Interviewer: The target is a bacterial DUF2604 domain-containing protein: MKQPTETSKKAAGQATGSKNEVTFIIVVNGDPVSVVANLNAPLHTVIGKALAESGNVGQPQENWELKDAAGNVLDASKKIEGLGFAAGTKLFLSLKAGAAG

The starting antibody Fv is: VH: QVQLVQSGAEVKKPGSSVKVSCKASGGSFIKLSMSWVRQAPGQGLEWMGRIIPLSGAANYAQKFQGRVTITADKSTSTAYMELSSLRSEDTAVYYCARGSEEGPELRLAFAYWGQGTLVTVSS VL: DIQMTQSPSSVSASVGDRVTITCRASQGISSDLAWYQQTPGKAPKLLIYAASKLHSGVPSRFSGSGSGTDFTLTISSLQPEDFATYYCQQGLSSPRTFGPGTKVDIK

Designer: All structures and outcomes here are computed predictions, and real binding may differ.

Interviewer: Numbering sequentially along the antibody's heavy (H:) and light (L:) chains, the first trial is H:Ser33 to Arg. Tell me whether it improves affinity.

Designer: No, predicted affinity drops sharply. This CDR-H1 serine hydrogen-bonds to target Asp31 and the backbone of target Asn29. Arginine yields no reliable pose, perhaps because it is too long for such a close fit.

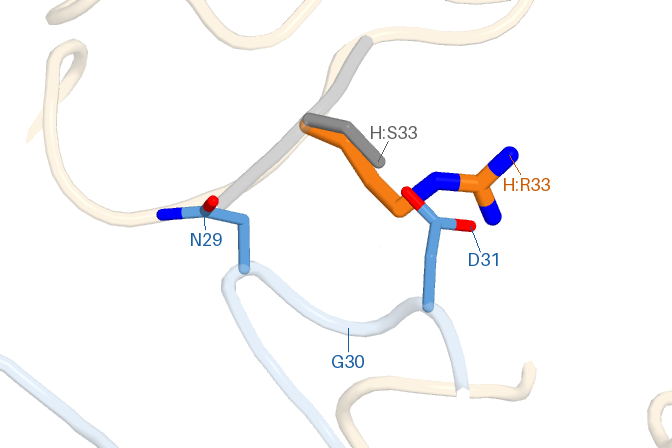
H:Ser33 to Arg, overlaid on the parent's pose, with the old side chain gray, the new one orange, and target Asn29, Gly30 and Asp31 blue. In every panel, a dashed line is a polar contact in that particular model; the text counts only contacts that most of the models share.

Interviewer: With H:Leu32 to Tyr, is binding tightened or loosened?

Designer: Greatly loosened, by the look of the prediction. Leucine rests against target Asn29, while the tyrosine variant cannot be placed with confidence. A rigid ring may be hard to accommodate there.

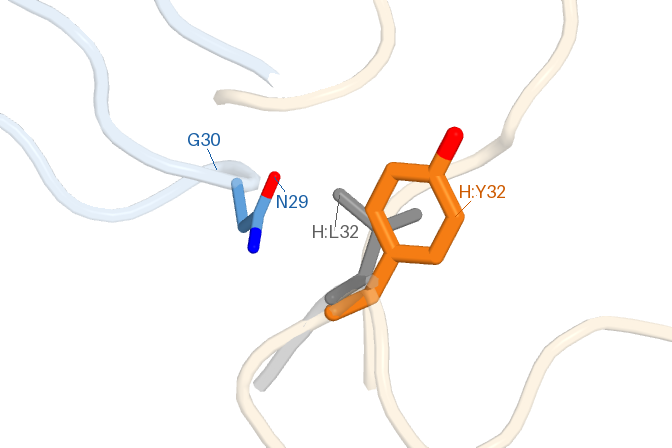
H:Leu32 to Tyr, with target Asn29 and Gly30.

Interviewer: Does H:Ser55 to Thr represent an improvement?

Designer: Yes, a predicted improvement. This CDR-H2 residue keeps its hydrogen bond to the backbone of target Gly55 and now also meets target Asn56 and Gln59. The added methyl probably fills spare room. H:Ile52 gains contact with target Gly55, though H:Lys31 loses its backbone hydrogen bond to target Asn29. The threonine joins the parent sequence.

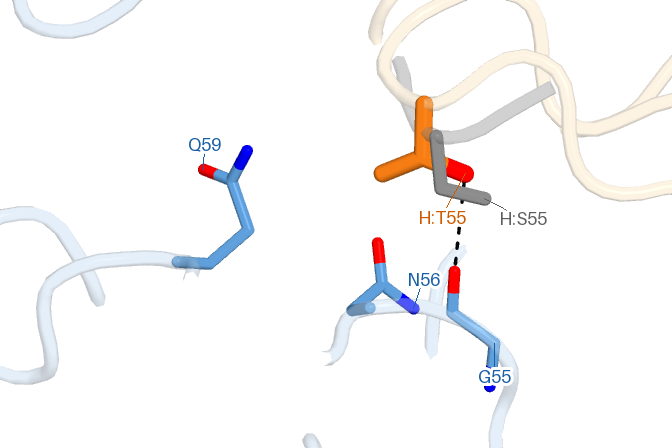
H:Ser55 to Thr, with target Gly55, Asn56 and Gln59.

Interviewer: Does L:Asp32 to Arg improve affinity?

Designer: No, computed affinity falls steeply. The CDR-L1 aspartate forms a salt bridge with target Lys90, and arginine leaves the pose uncertain. Placing a positive charge beside that lysine is a plausible cause.

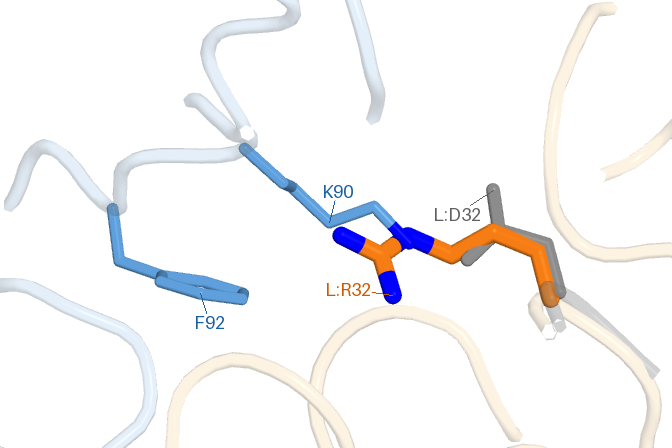
L:Asp32 to Arg, overlaid on the parent's pose, with target Lys90 and Phe92.

Interviewer: Do H:Leu32 to Arg, H:Leu54 to Phe and H:Pro104 to Leu together tighten or loosen binding?

Designer: Seemingly neither, as modelled. H:Arg32 only grazes target Asn29 and Gly30. H:Phe54 keeps leucine's contacts with target Gln59, Trp64 and Leu95 and adds Ala100, while H:Leu104 lies against target Ala69 and Phe92 as proline does. Gains and losses may cancel, and none of these replacements is kept.

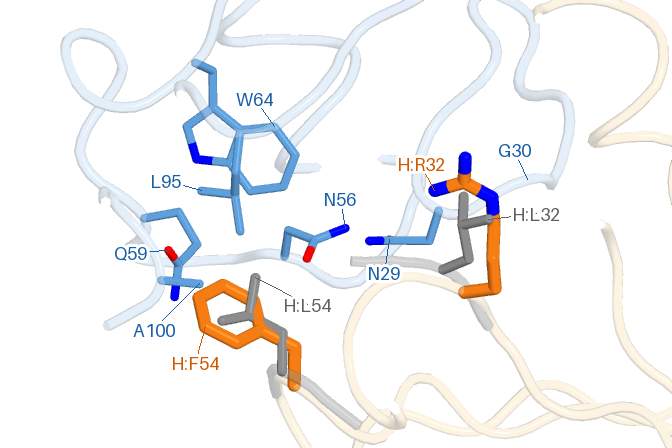
H:Leu54 to Phe and H:Leu32 to Arg, with target Asn29, Gln59, Trp64 and Leu95.

Interviewer: Is the H:Ile30 to Pro variant an improvement?

Designer: No, a large predicted regression. Isoleucine only brushes target Leu95 and Ala100, and proline makes no lasting contact. Elsewhere, H:Ile52, H:Leu54 and H:Glu105 lose touch with target Gly55, Gln59 and Phe92, respectively. Proline's constrained backbone may reshape CDR-H1 and shift how the other loops sit.

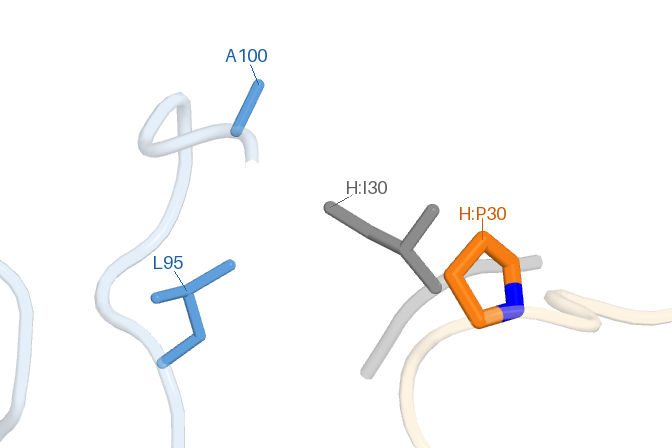
H:Ile30 to Pro, with target Leu95 and Ala100.

Interviewer: Tell me whether combining H:Ile30 to Ser, H:Leu32 to Val and H:Leu108 to Ile improves affinity.

Designer: No, expected affinity drops a long way. H:Ser30 just skims target Gly101, and the shorter H:Val32 hardly reaches target Asn29. In CDR-H3, H:Ile108 keeps target Val27 and Lys90 but trades Pro32 for Phe92. H:Ile52 also comes away from target Asn29 and Gly55. Looser packing around Asn29 may matter, but no single replacement can be blamed.

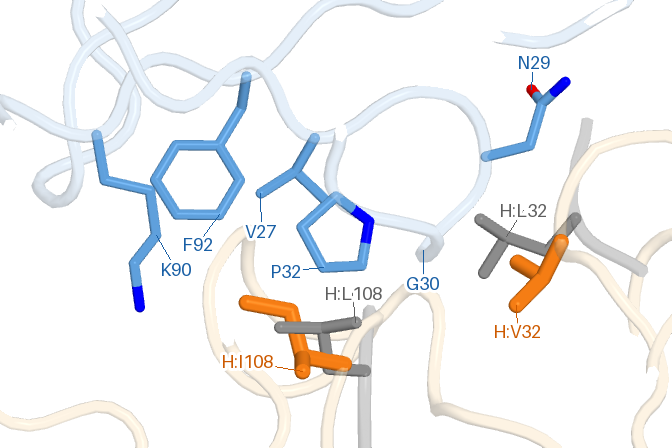
H:Leu108 to Ile and H:Leu32 to Val, with target Val27, Asn29, Pro32, Lys90 and Phe92.

Interviewer: With H:Arg107 to Gln, is binding tightened or loosened?

Designer: Tightened, according to the prediction. The CDR-H3 arginine sits near target Lys67, another positive charge. Neutral glutamine makes only glancing contact with target Val27, Gly30 and Phe92, so relief of repulsion is the likely benefit. H:Lys31 also regains its backbone hydrogen bond to target Asn29. This replacement is carried forward.

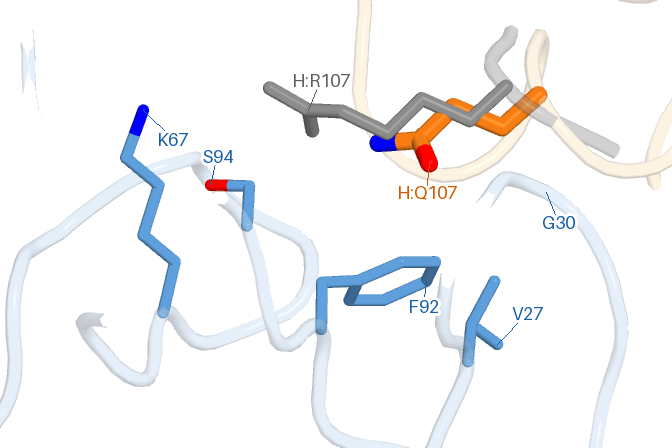
H:Arg107 to Gln, with target Val27, Gly30, Lys67 and Phe92.

Interviewer: Does L:Asp32 to Trp represent an improvement?

Designer: No, modelled binding is neither better nor worse. The salt bridge to target Lys90 goes, but the ring lies against target Ile25, Val27 and Lys90. Nonpolar contact apparently makes up for the charge pair. The parent sequence is unchanged.

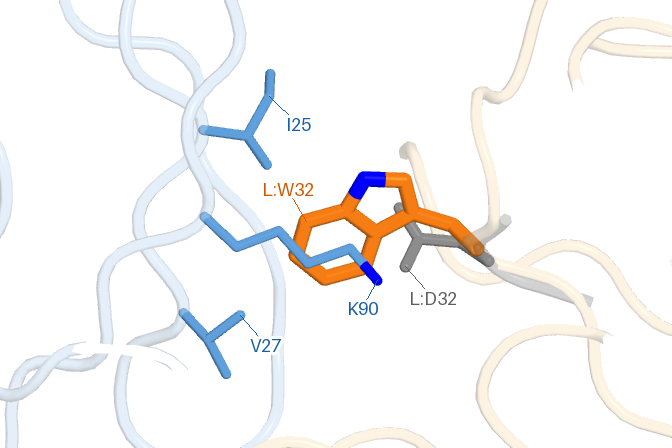
L:Asp32 to Trp, with target Ile25, Val27 and Lys90.

Interviewer: Does H:Ile52 to Thr raise affinity?

Designer: No, predicted affinity is steady. The smaller residue keeps target Asn29 but loses target Gly55, as do H:Thr55, whose hydrogen bond goes, and H:Ala57. H:Arg50 gains packing against target Asp31, but the contacts don't clearly explain why the losses cost so little. Isoleucine stays.

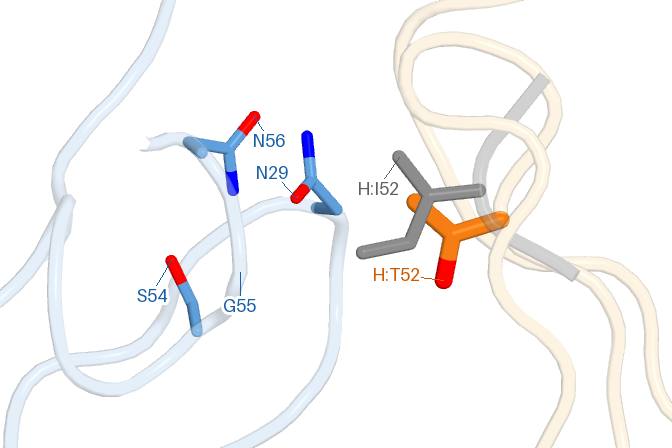
H:Ile52 to Thr, with target Asn29, Ser54, Gly55 and Asn56.

Interviewer: With H:Asn59 to Asp, H:Pro104 to Gln and L:Asp32 to Val, is binding tighter or looser?

Designer: Tighter, as computed. Neither residue at H:59 holds a contact with the target. H:Gln104 keeps target Ala69 and Phe92 and adds Gly71. L:Val32 leans on target Lys90, whose salt bridge passes from the lost aspartate to H:Glu105. That may give the lysine both a nonpolar neighbour and a charge partner, though this trial cannot apportion credit. All three enter the parent sequence.

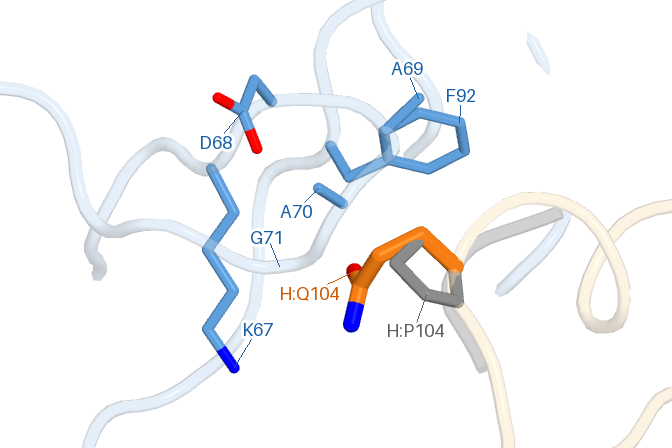
H:Pro104 to Gln, with target Ala69, Gly71 and Phe92.

Interviewer: Is reverting H:Asp59 to Asn an improvement?

Designer: No, predicted binding is much the same. Neither side chain steadily engages the target, so this position probably contributes little to the preceding gain. Aspartate stays.

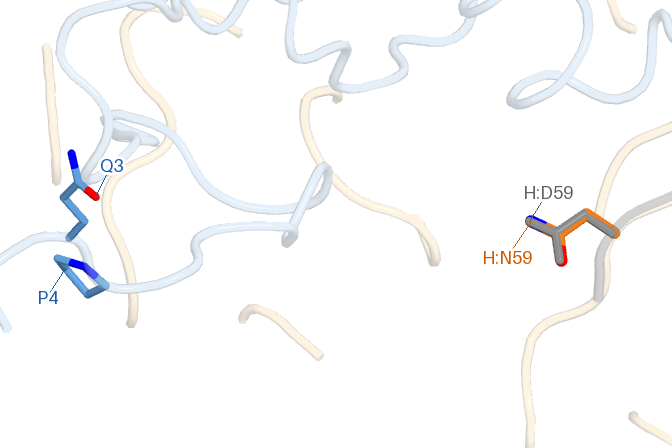
H:Asp59 to Asn, with target Gln3 and Pro4.

Interviewer: Tell me whether H:Leu54 to Gly improves affinity.

Designer: No, modelled affinity drops heavily. Leucine covers target Gln59, Trp64 and Leu95, and glycine has no side chain to do so. The hydrogen bond from H:Thr55 also moves from target Gly55 to Asn56. Uncovering this largely hydrophobic patch, perhaps with a floppier loop, is the likely cost.

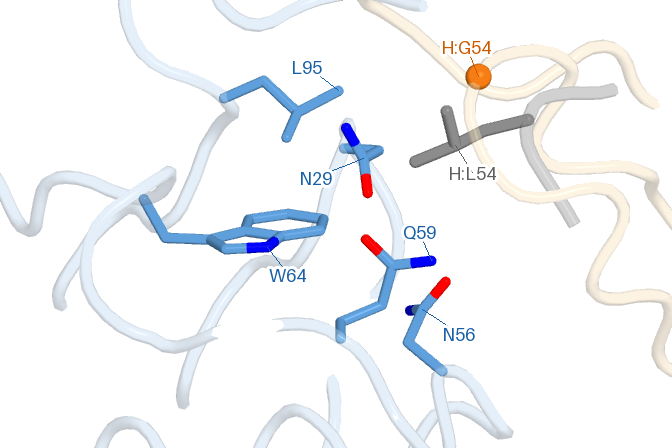
H:Leu54 to Gly, with target Gln59, Trp64 and Leu95.

Interviewer: Does reverting H:Gln104 to Pro tighten or loosen binding?

Designer: Seemingly neither, in the prediction. Proline meets target Ala69, Gly71 and Phe92 just as glutamine does, and glutamine stays. With both reversions neutral, L:Val32 is the likeliest source of the three replacements' gain, although it is not tested alone.

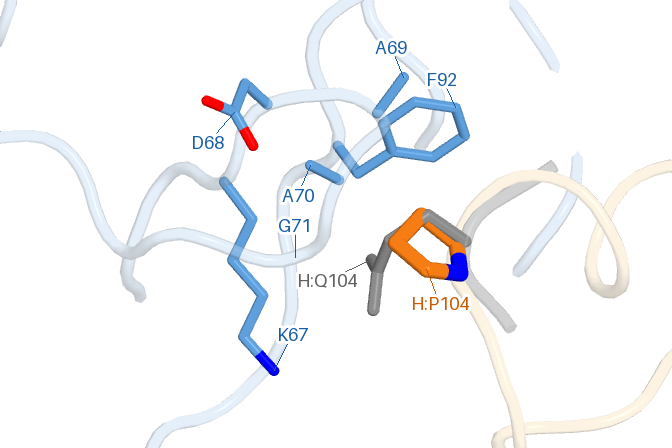
H:Gln104 to Pro, with target Ala69, Gly71 and Phe92.

Interviewer: Does H:Leu54 to Tyr represent an improvement?

Designer: No, expected binding is about level. Tyrosine covers the same patch as leucine, reaches target Ala100 and hydrogen-bonds to target Gln59. Covering the patch seems sufficient, and the new bond may merely replace one with water. Leucine stays.

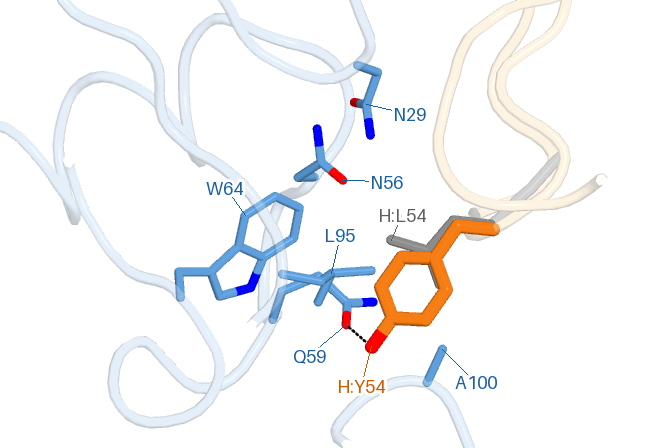
H:Leu54 to Tyr, with target Gln59, Trp64, Leu95 and Ala100.

Interviewer: Do H:Arg50 to Ser, L:Leu92 to Lys and L:Ser93 to Glu together improve affinity?

Designer: No, predicted affinity is far lower. The salt bridge from H:Arg50 to target Asp31 becomes a serine hydrogen bond, and H:Ser33 loses a hydrogen bond to the backbone of target Asn29. In CDR-L3, L:Lys92 retains contact with target Ile25 but brings a charge to it, while L:Glu93 newly grazes target Pro32. Weaker pairing around Asp31 is plausible, but the three effects cannot be separated.

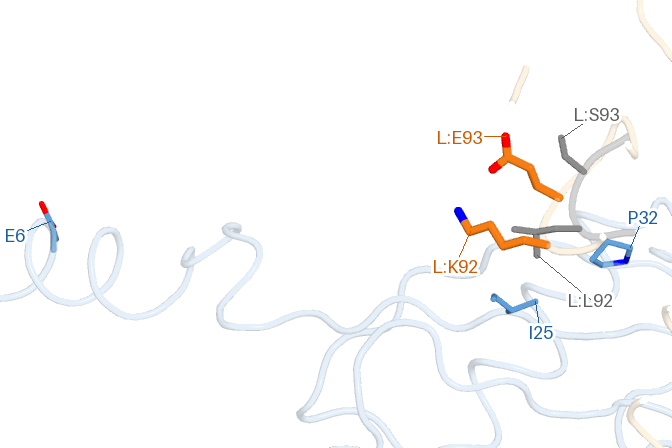
L:Leu92 to Lys and L:Ser93 to Glu, with target Glu6, Ile25 and Pro32.

Interviewer: Which design is best overall?

Designer: The one carrying H:Ser55 to Thr, H:Asn59 to Asp, H:Pro104 to Gln, H:Arg107 to Gln and L:Asp32 to Val. It is predicted to bind far better than the start, with a confidently modelled interface: VH: QVQLVQSGAEVKKPGSSVKVSCKASGGSFIKLSMSWVRQAPGQGLEWMGRIIPLTGAADYAQKFQGRVTITADKSTSTAYMELSSLRSEDTAVYYCARGSEEGQELQLAFAYWGQGTLVTVSS VL: DIQMTQSPSSVSASVGDRVTITCRASQGISSVLAWYQQTPGKAPKLLIYAASKLHSGVPSRFSGSGSGTDFTLTISSLQPEDFATYYCQQGLSSPRTFGPGTKVDIK

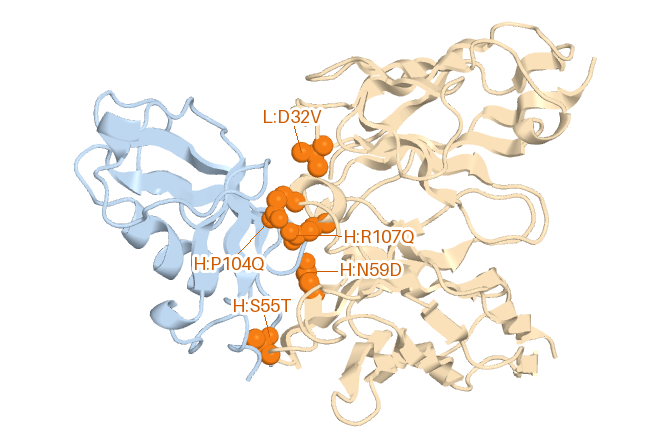
The final complex, with the target pale blue, the binder pale orange and side chains that differ from the start as orange spheres.

Interviewer: What does this target want from a binder?

Designer: The predictions favor a close polar fit around target Asn29 to Asp31: small H:Ser33 for hydrogen bonds, H:Leu32 alongside, and positive H:Arg50 and L:Arg96 pairing with the aspartate. They favor leucine or an aromatic ring at H:54 over target Trp64 and Leu95, threonine at H:55, and neutral glutamine at H:107 near target Lys67. Target Lys90 appears well served by nonpolar L:Val32 with acidic H:Glu105, while H:Leu108 covers target Val27 and Pro32. H:59 and H:104 look tolerant.

They disfavor positive charges facing those two target lysines, arginine at H:33, tyrosine at H:32, proline at H:30 and glycine at H:54.